# Replacements in a minibinder against a bacterial endonuclease

Target, a bacterial endonuclease: METEDCKGYIYILTTKDNNVLYIGSTVDLKRRLRQHKNGHTIFTHKYHLSKLVWYQEFASISNARIREKQMKKWNRQWKINIINKLNPHWTDLDL

Starting minibinder: QLKEKLFEVIDEFDGDDPYMLAAAVIALAAMDDMKKRGLSESRESFRAAVRQNLEKAAREDGVSPSSPEYKIVSERLDEIIDDFFSRQ

Folding the sequences together gives this model.
């Protein structure tokens, strides 16, 4: 109940230059963003995926994971389109 | 495009693996470098661009090529390259 019925998030991270898009899902978006920023990729700082450009909350993490799999099959332009609709200036949404 | 094919490879790996994330970023940058330089899309050219980008990232962050982090990312990059060239 708690794990599968927990709310969840899909998110898109990018680099400083907006040239790499990474899609992920998680039950705890703040913790996951901290993991991306703080220690898992330290020697690749220049290519660091740390700017949050889009996210969506789901009532169920299971639904978020289904949507994540669908979105990972999208071409890059489709990912750019959903970002542009909600975050046209590609600002870091930093939670 | 070749970058879209690389995204398909990356999407099949575990997104929670921070070494795979680092490898993915390095591979995408290497692909961009190849396109900017007009290099051929061969395995040899991609591997060379990947190696160059990995060495640059490590040098800038002060990471030794003998470190466990470097070795793990290098292994993930090999997986990405192999998967990329195994696709139709």
């Amino acid at each position: 109940m708690e794990t599968e019925d927990c709310k969840g998030y899909i998110y898109i991270l990018t680099t400083k230059d907006n040239n790499v898009l990474y899609i992920g899902s998680t039950v705890d978006l703040k913790r996951r963003l901290r993991q991306h920023k703080n220690g898992h990729t330290i020697f690749t700082h220049k290519y660091h995926l740390s700017k949050l450009v889009w996210y969506q909350e789901f009532a169920s993490i299971s639904n978020a994971r289904i949507r994540e799999k669908q979105m990972k099959k999208w071409n890059r332009q489709w990912k750019i389109n959903i970002i542009n609709k909600l975050n046209p200036h590609w600002t870091d949404l930093d939670l | 495009q070749l970058k879209e094919k690389l995204f398909e490879v990356i999407d099949e790996f575990d997104g929670d693996d921070p070494y795979m994330l680092a490898a993915a970023v390095i591979a995408l940058a290497a692909m961009d470098d190849m396109k900017k330089r007009g290099l051929s899309e061969s395995r040899e050219s991609f591997r060379a661009a990947v190696r160059q980008n990995l060495e640059k990232a490590a040098r800038e962050d002060g990471v030794s090529p003998s470190s466990p982090e470097y070795k793990i990312v290098s292994e993930r990059l090999d997986e990405i390259i192999d998967d990329f060239f195994s696709r139709q």

All structures and binding outcomes here are computed predictions, not measurements.

## 1. A57V+D61N

Is A57V+D61N tolerated without loss of affinity? No, predicted affinity falls. In the starting binder's helix 3, A57 rests against target Y47, while D61 touches target F43 and hydrogen-bonds to the T44 backbone. The mutant cannot be placed reliably, and either replacement could be responsible.

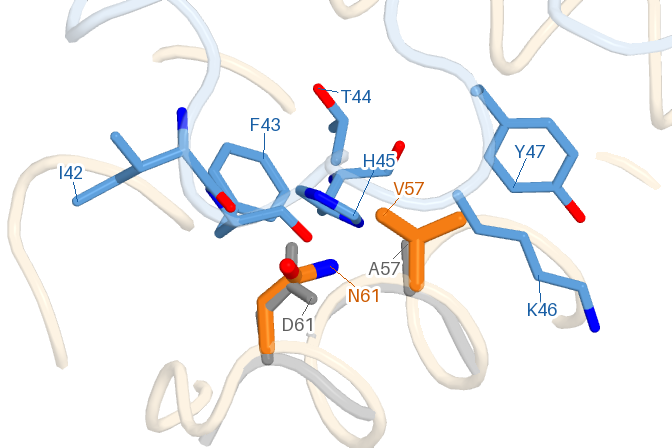
A57V+D61N overlaid on the earlier pose near target F43, T44 and Y47, with old side chains gray, new ones orange and target residues blue. These views use one predicted model apiece and draw its polar contacts as dashes; the description keeps to bonds found in a majority of the models.

## 2. S42T

Is there reason to fear that S42T wrecks binding? No, predicted binding is about the same. Neither side chain at this binder loop position keeps steady contact with the target. Binder A22 newly meets target I42, but the starting sequence remains the working design.

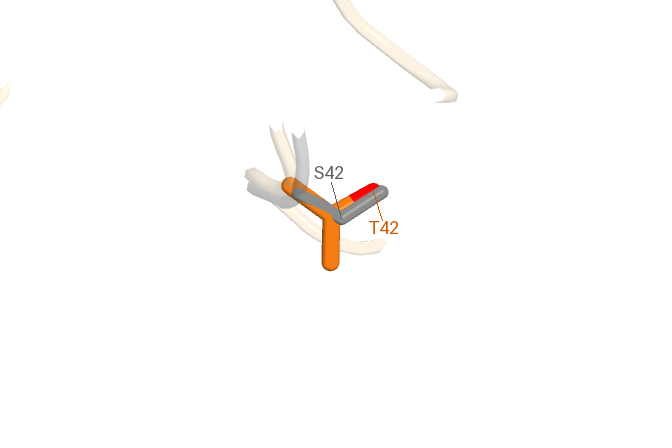
S42T, with no target residue close enough to draw.

## 3. A22T+E60W

Will A22T+E60W let the binder engage the target more strongly? No, less strongly, the prediction says. Binder A22, in helix 2, has no steady partner, while E60, in helix 3, forms a salt bridge with target K46. The mutant has no dependable pose. Losing that charge pair may matter, though threonine also suits helices less than alanine does.

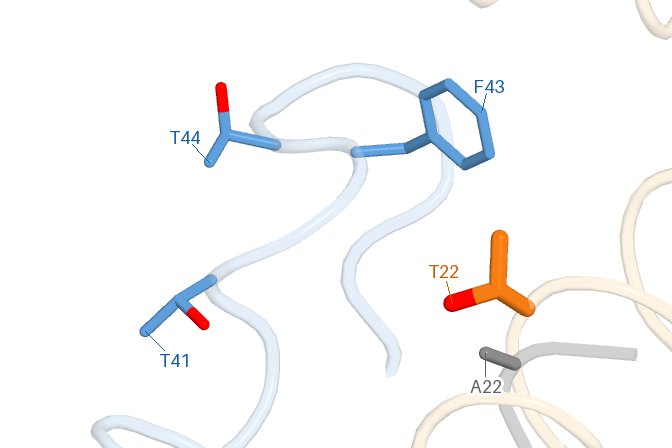
A22T near target T41, F43 and T44.

## 4. A29D+N53A

True or false: A29D+N53A strengthens binding. False; predicted binding is essentially unchanged. Binder position 29, in helix 2, goes from no steady contact to a salt bridge with target K46, while position 53, in helix 3, stays unengaged. An added charge pair need not help, and neither replacement is kept.

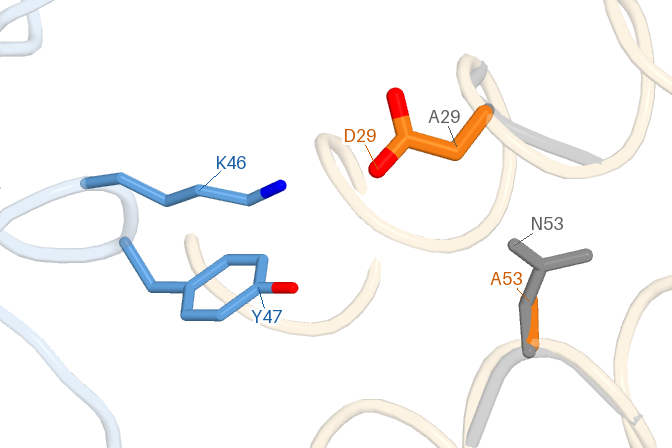
A29D+N53A near target K46 and Y47.

## 5. G15T+L28I

What happens to binding with G15T+L28I? It is predicted to increase. In a binder loop, G15 only grazes target Y22, whereas threonine settles against target V20. In helix 2, L28 brushes V20, whereas isoleucine lies against target N19. Firmer contact may explain the gain, though the credit cannot be divided. This becomes the working design.

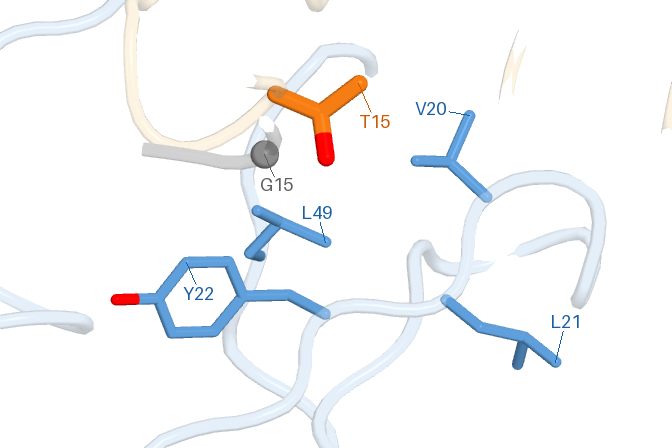
G15T near target V20, L21 and Y22.

## 6. P18I

Does P18I reduce affinity? Yes, in the model it does. Binder P18, in helix 2, sits against target I42, and with isoleucine no trustworthy pose emerges. Both are nonpolar, so proline's compact, rigid ring may be what counts.

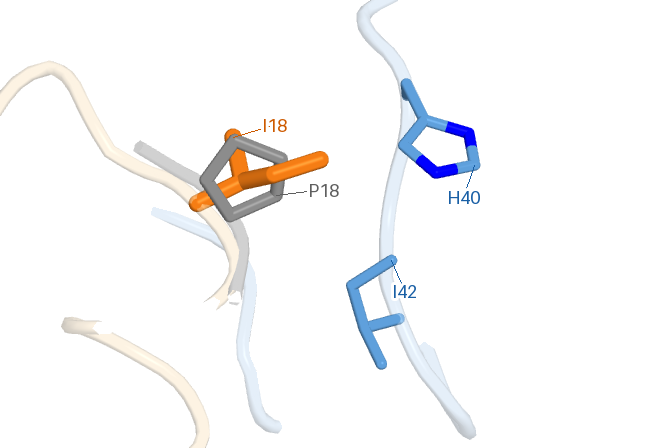
P18I overlaid on the earlier pose near target H40 and I42.

## 7. V73L

Can the binder take V73L without losing affinity? No, a loss is expected. Binder V73, in helix 4, leans on target F43. The mutant's placement is uncertain, but there may be little room for a longer side chain beside that ring.

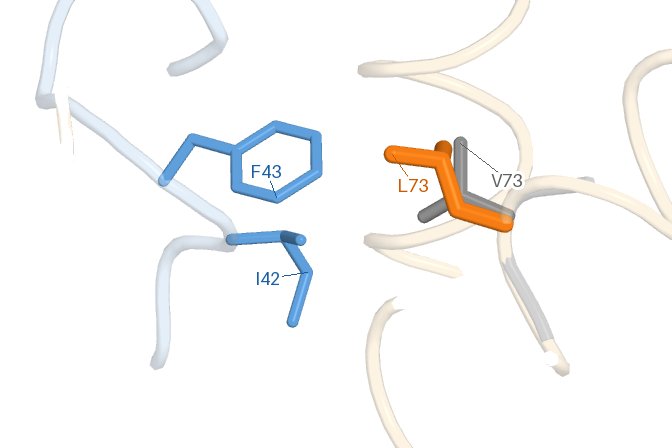
V73L overlaid on the earlier pose near target I42 and F43.

## 8. E60I

Might E60I damage binding? Yes, binding is predicted to worsen, and no reliable complex emerges. Isoleucine cannot reproduce the salt bridge from binder E60 to target K46. This replacement stands alone, so it suggests more directly that the acid is useful.

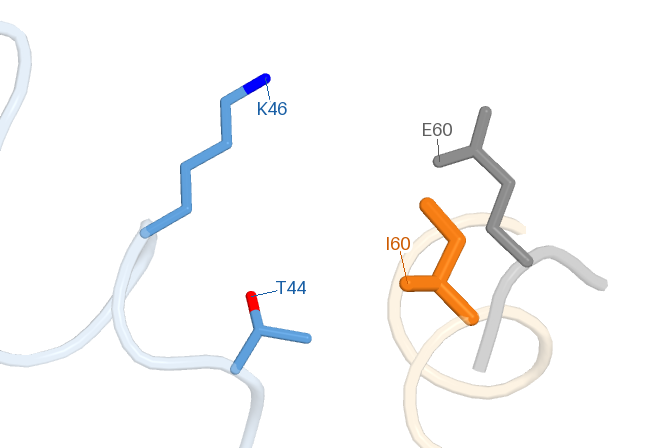
E60I near target T44 and K46.

## 9. F7Q

Will F7Q give a stronger hold on the target? No, the modelled hold is weaker. Binder F7, in helix 1, lies against target N19 and R76. Glutamine still touches R76 and hydrogen-bonds to it and to the N19 backbone. Elsewhere, binder L21 and V25 gain contact with target Y22 and T15, respectively. These additions apparently cannot make up for the lost nonpolar surface.

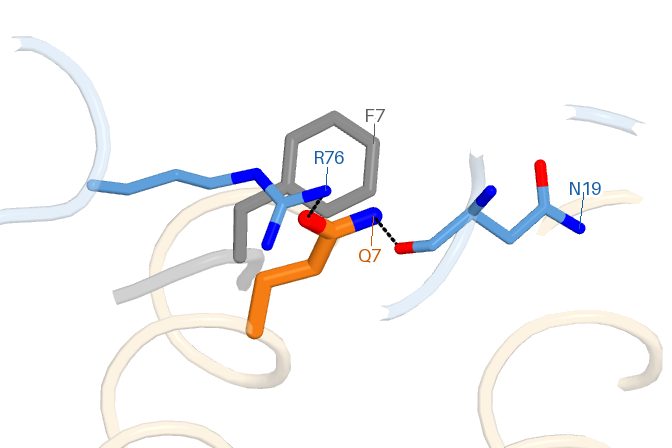
F7Q beside target N19 and R76.

## 10. F7L

True or false: F7L strengthens binding. True, computed binding improves. Leucine keeps the same target partners, N19 and R76, so the contacts alone do not explain the gain. A smaller nonpolar side chain may fit better along arginine's hydrocarbon stretch. L7 joins the working design.

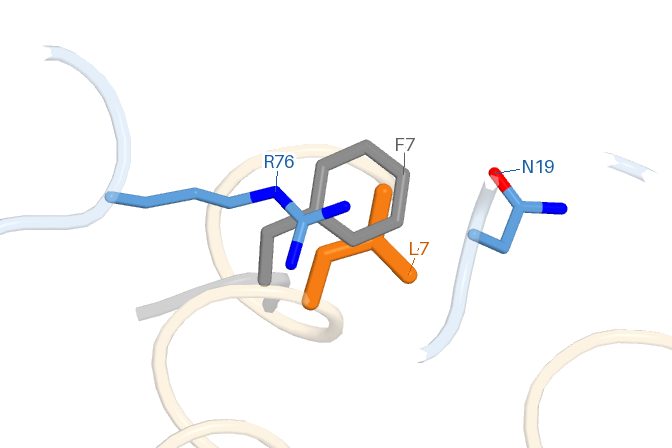
F7L beside target N19 and R76.

## 11. P18E+A24W

Suppose P18E+A24W is introduced: what happens to binding? Predicted binding drops sharply. In binder helix 2, position 18 trades its contact with target I42 for a glancing one with H40, and position 24 loses its light touch on target V20. Binder T15 leaves V20, and binder D16 leaves target Y22 and R32. New contacts, including a salt bridge from binder D14 to target K72, do not compensate. Either replacement could be unsettling this region.

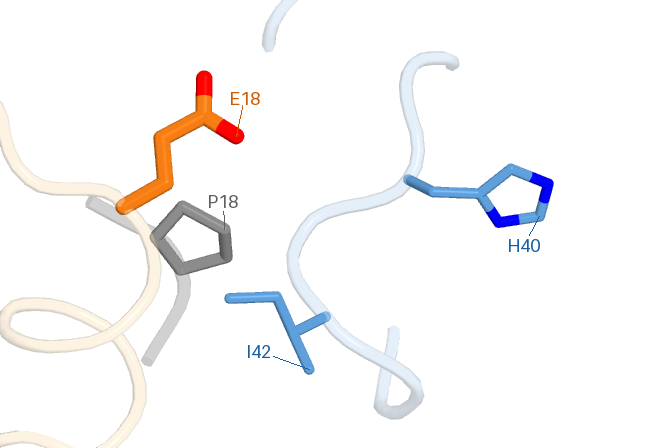
P18E near target H40 and I42.

## 12. D61P+V73W

Does D61P+V73W lower affinity? Yes, the predicted loss is large. Both new side chains touch target I42 and F43, but the hydrogen bond from binder position 61 to the target T44 backbone disappears. The binder shifts, and its L7, T15 and D16 part from target R76, V20 and Y22, respectively. Proline may distort helix 3, or tryptophan may crowd F43.

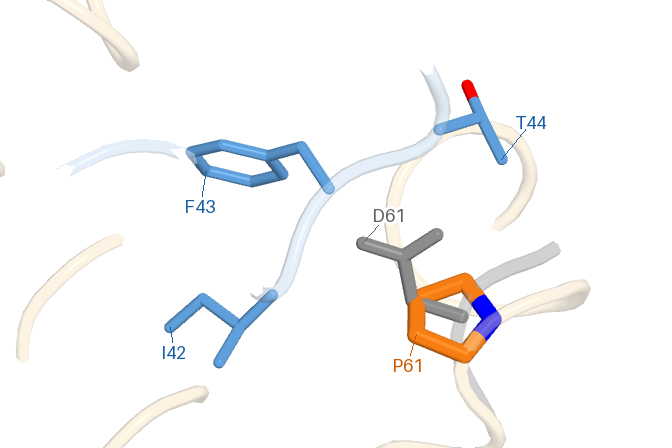
D61P near target I42, F43 and T44.

## 13. L7W

Is L7W tolerated with affinity intact? No, predicted affinity falls steeply. Binder L7 fits against target N19 and R76, while the tryptophan mutant finds no convincing placement. Taken with glutamine and phenylalanine, this suggests a site suited to a nonpolar side chain of moderate size.

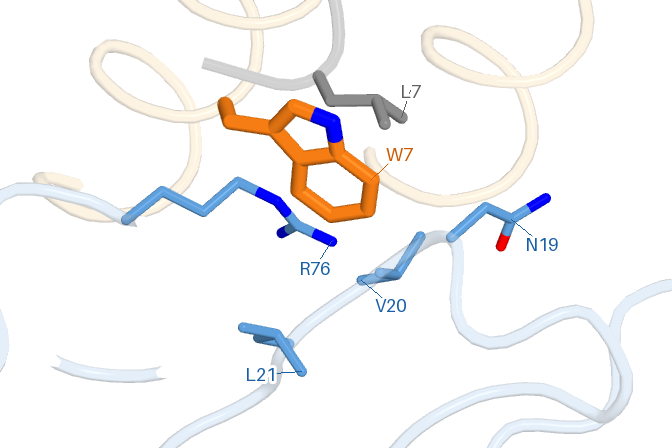
L7W near target N19, V20 and R76.

## 14. D16G

Should D16G raise worries about binding? No, it is expected to enhance it. In the binder loop, D16 contacts target Y22 and forms a salt bridge with R32, whereas glycine merely skims Y22. The contacts do not account for the gain, though glycine might relieve strain in the loop. The working design takes on G16.

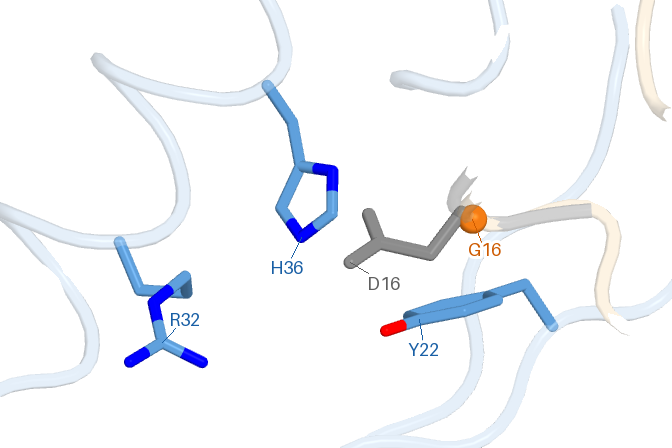
D16G near target Y22, R32 and H36.

## 15. A57D+D61T

Will A57D+D61T make the binder engage more strongly? Yes, according to the prediction. Binder A57 touches target F43 in the working design; aspartate instead forms a salt bridge with K46 and both touches and hydrogen-bonds to Y47. At binder position 61, threonine keeps the F43 contact but gives up hydrogen bonds to the target T44 and H45 backbones.

Elsewhere, binder D11 pairs with target K79, and binder P18 moves from target I42 to H40 and T44. The new polar contacts plausibly help, but neither replacement is tested alone. Both enter the working design.

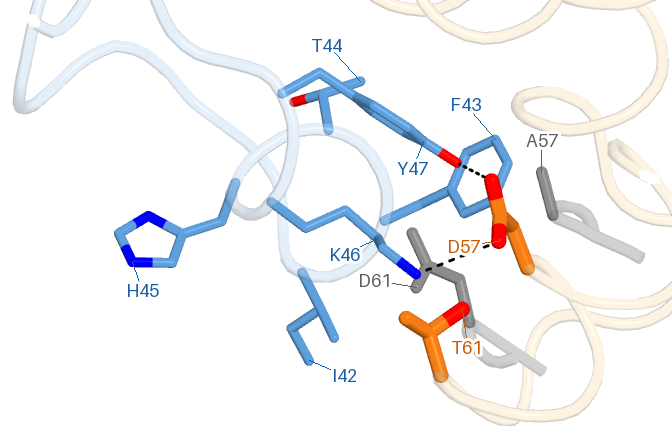
A57D+D61T near target F43, K46 and Y47.

## 16. L21T

True or false: L21T strengthens binding. False; predicted binding is far weaker. Binder L21, in helix 2, nestles among target V20, Y47, H48 and L49. Threonine only grazes target T15, Y47 and L49, and is probably too short and polar to fill the space. Binder T15 gains a backbone hydrogen bond to the target, but binder D11 loses its salt bridge with target K79.

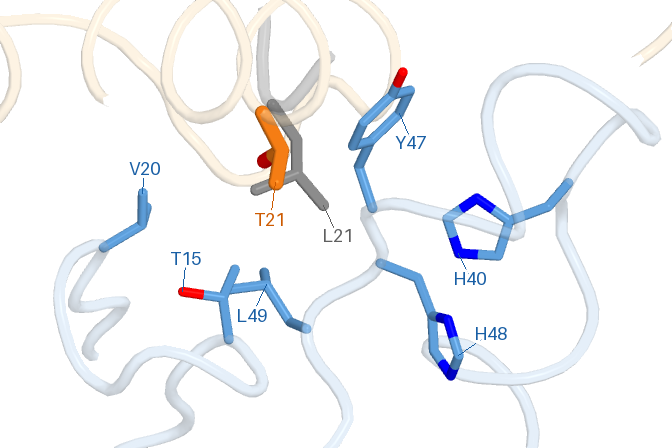
L21T among target V20, Y47, H48 and L49.

## What this target wants from a binder

The best design carries F7L+G15T+D16G+L28I+A57D+D61T and is predicted to bind far better than the start, with a confidently modelled interface.

Final sequence: QLKEKLLEVIDEFDTGDPYMLAAAVIAIAAMDDMKKRGLSESRESFRAAVRQNLEKDARETGVSPSSPEYKIVSERLDEIIDDFFSRQ

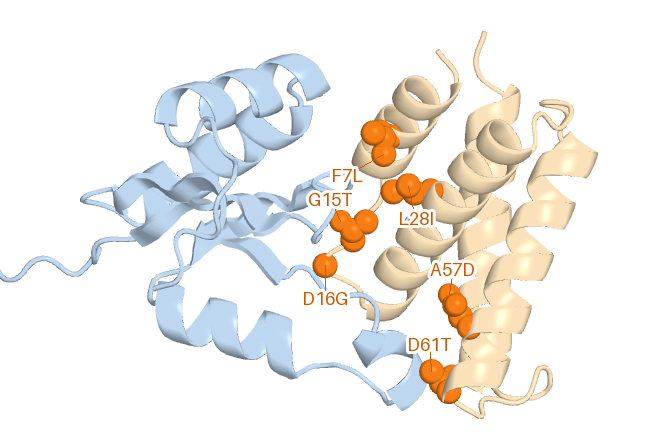
The final complex, with the target pale blue, the binder pale orange and the replaced side chains as orange spheres.

The predictions favor a largely nonpolar center. Binder L21 fills the space by target V20 and L49, binder A22, V25 and I26 cover target Y47, and binder L54, T61, V63 and V73 surround target F43. Toward target N19, V20 and R76, they favor leucine at binder position 7 and the pairing of T15 with I28, along with glycine at 16.

Acids suit particular sites: binder D57 and E60 face target K46, and binder D11 meets target R76 and K79. Yet a salt bridge or hydrogen bond alone does not guarantee a predicted gain.

The predictions argue against glutamine or tryptophan at binder position 7, a small polar residue at 21, larger side chains at 73, and giving up P18 or the charge of E60.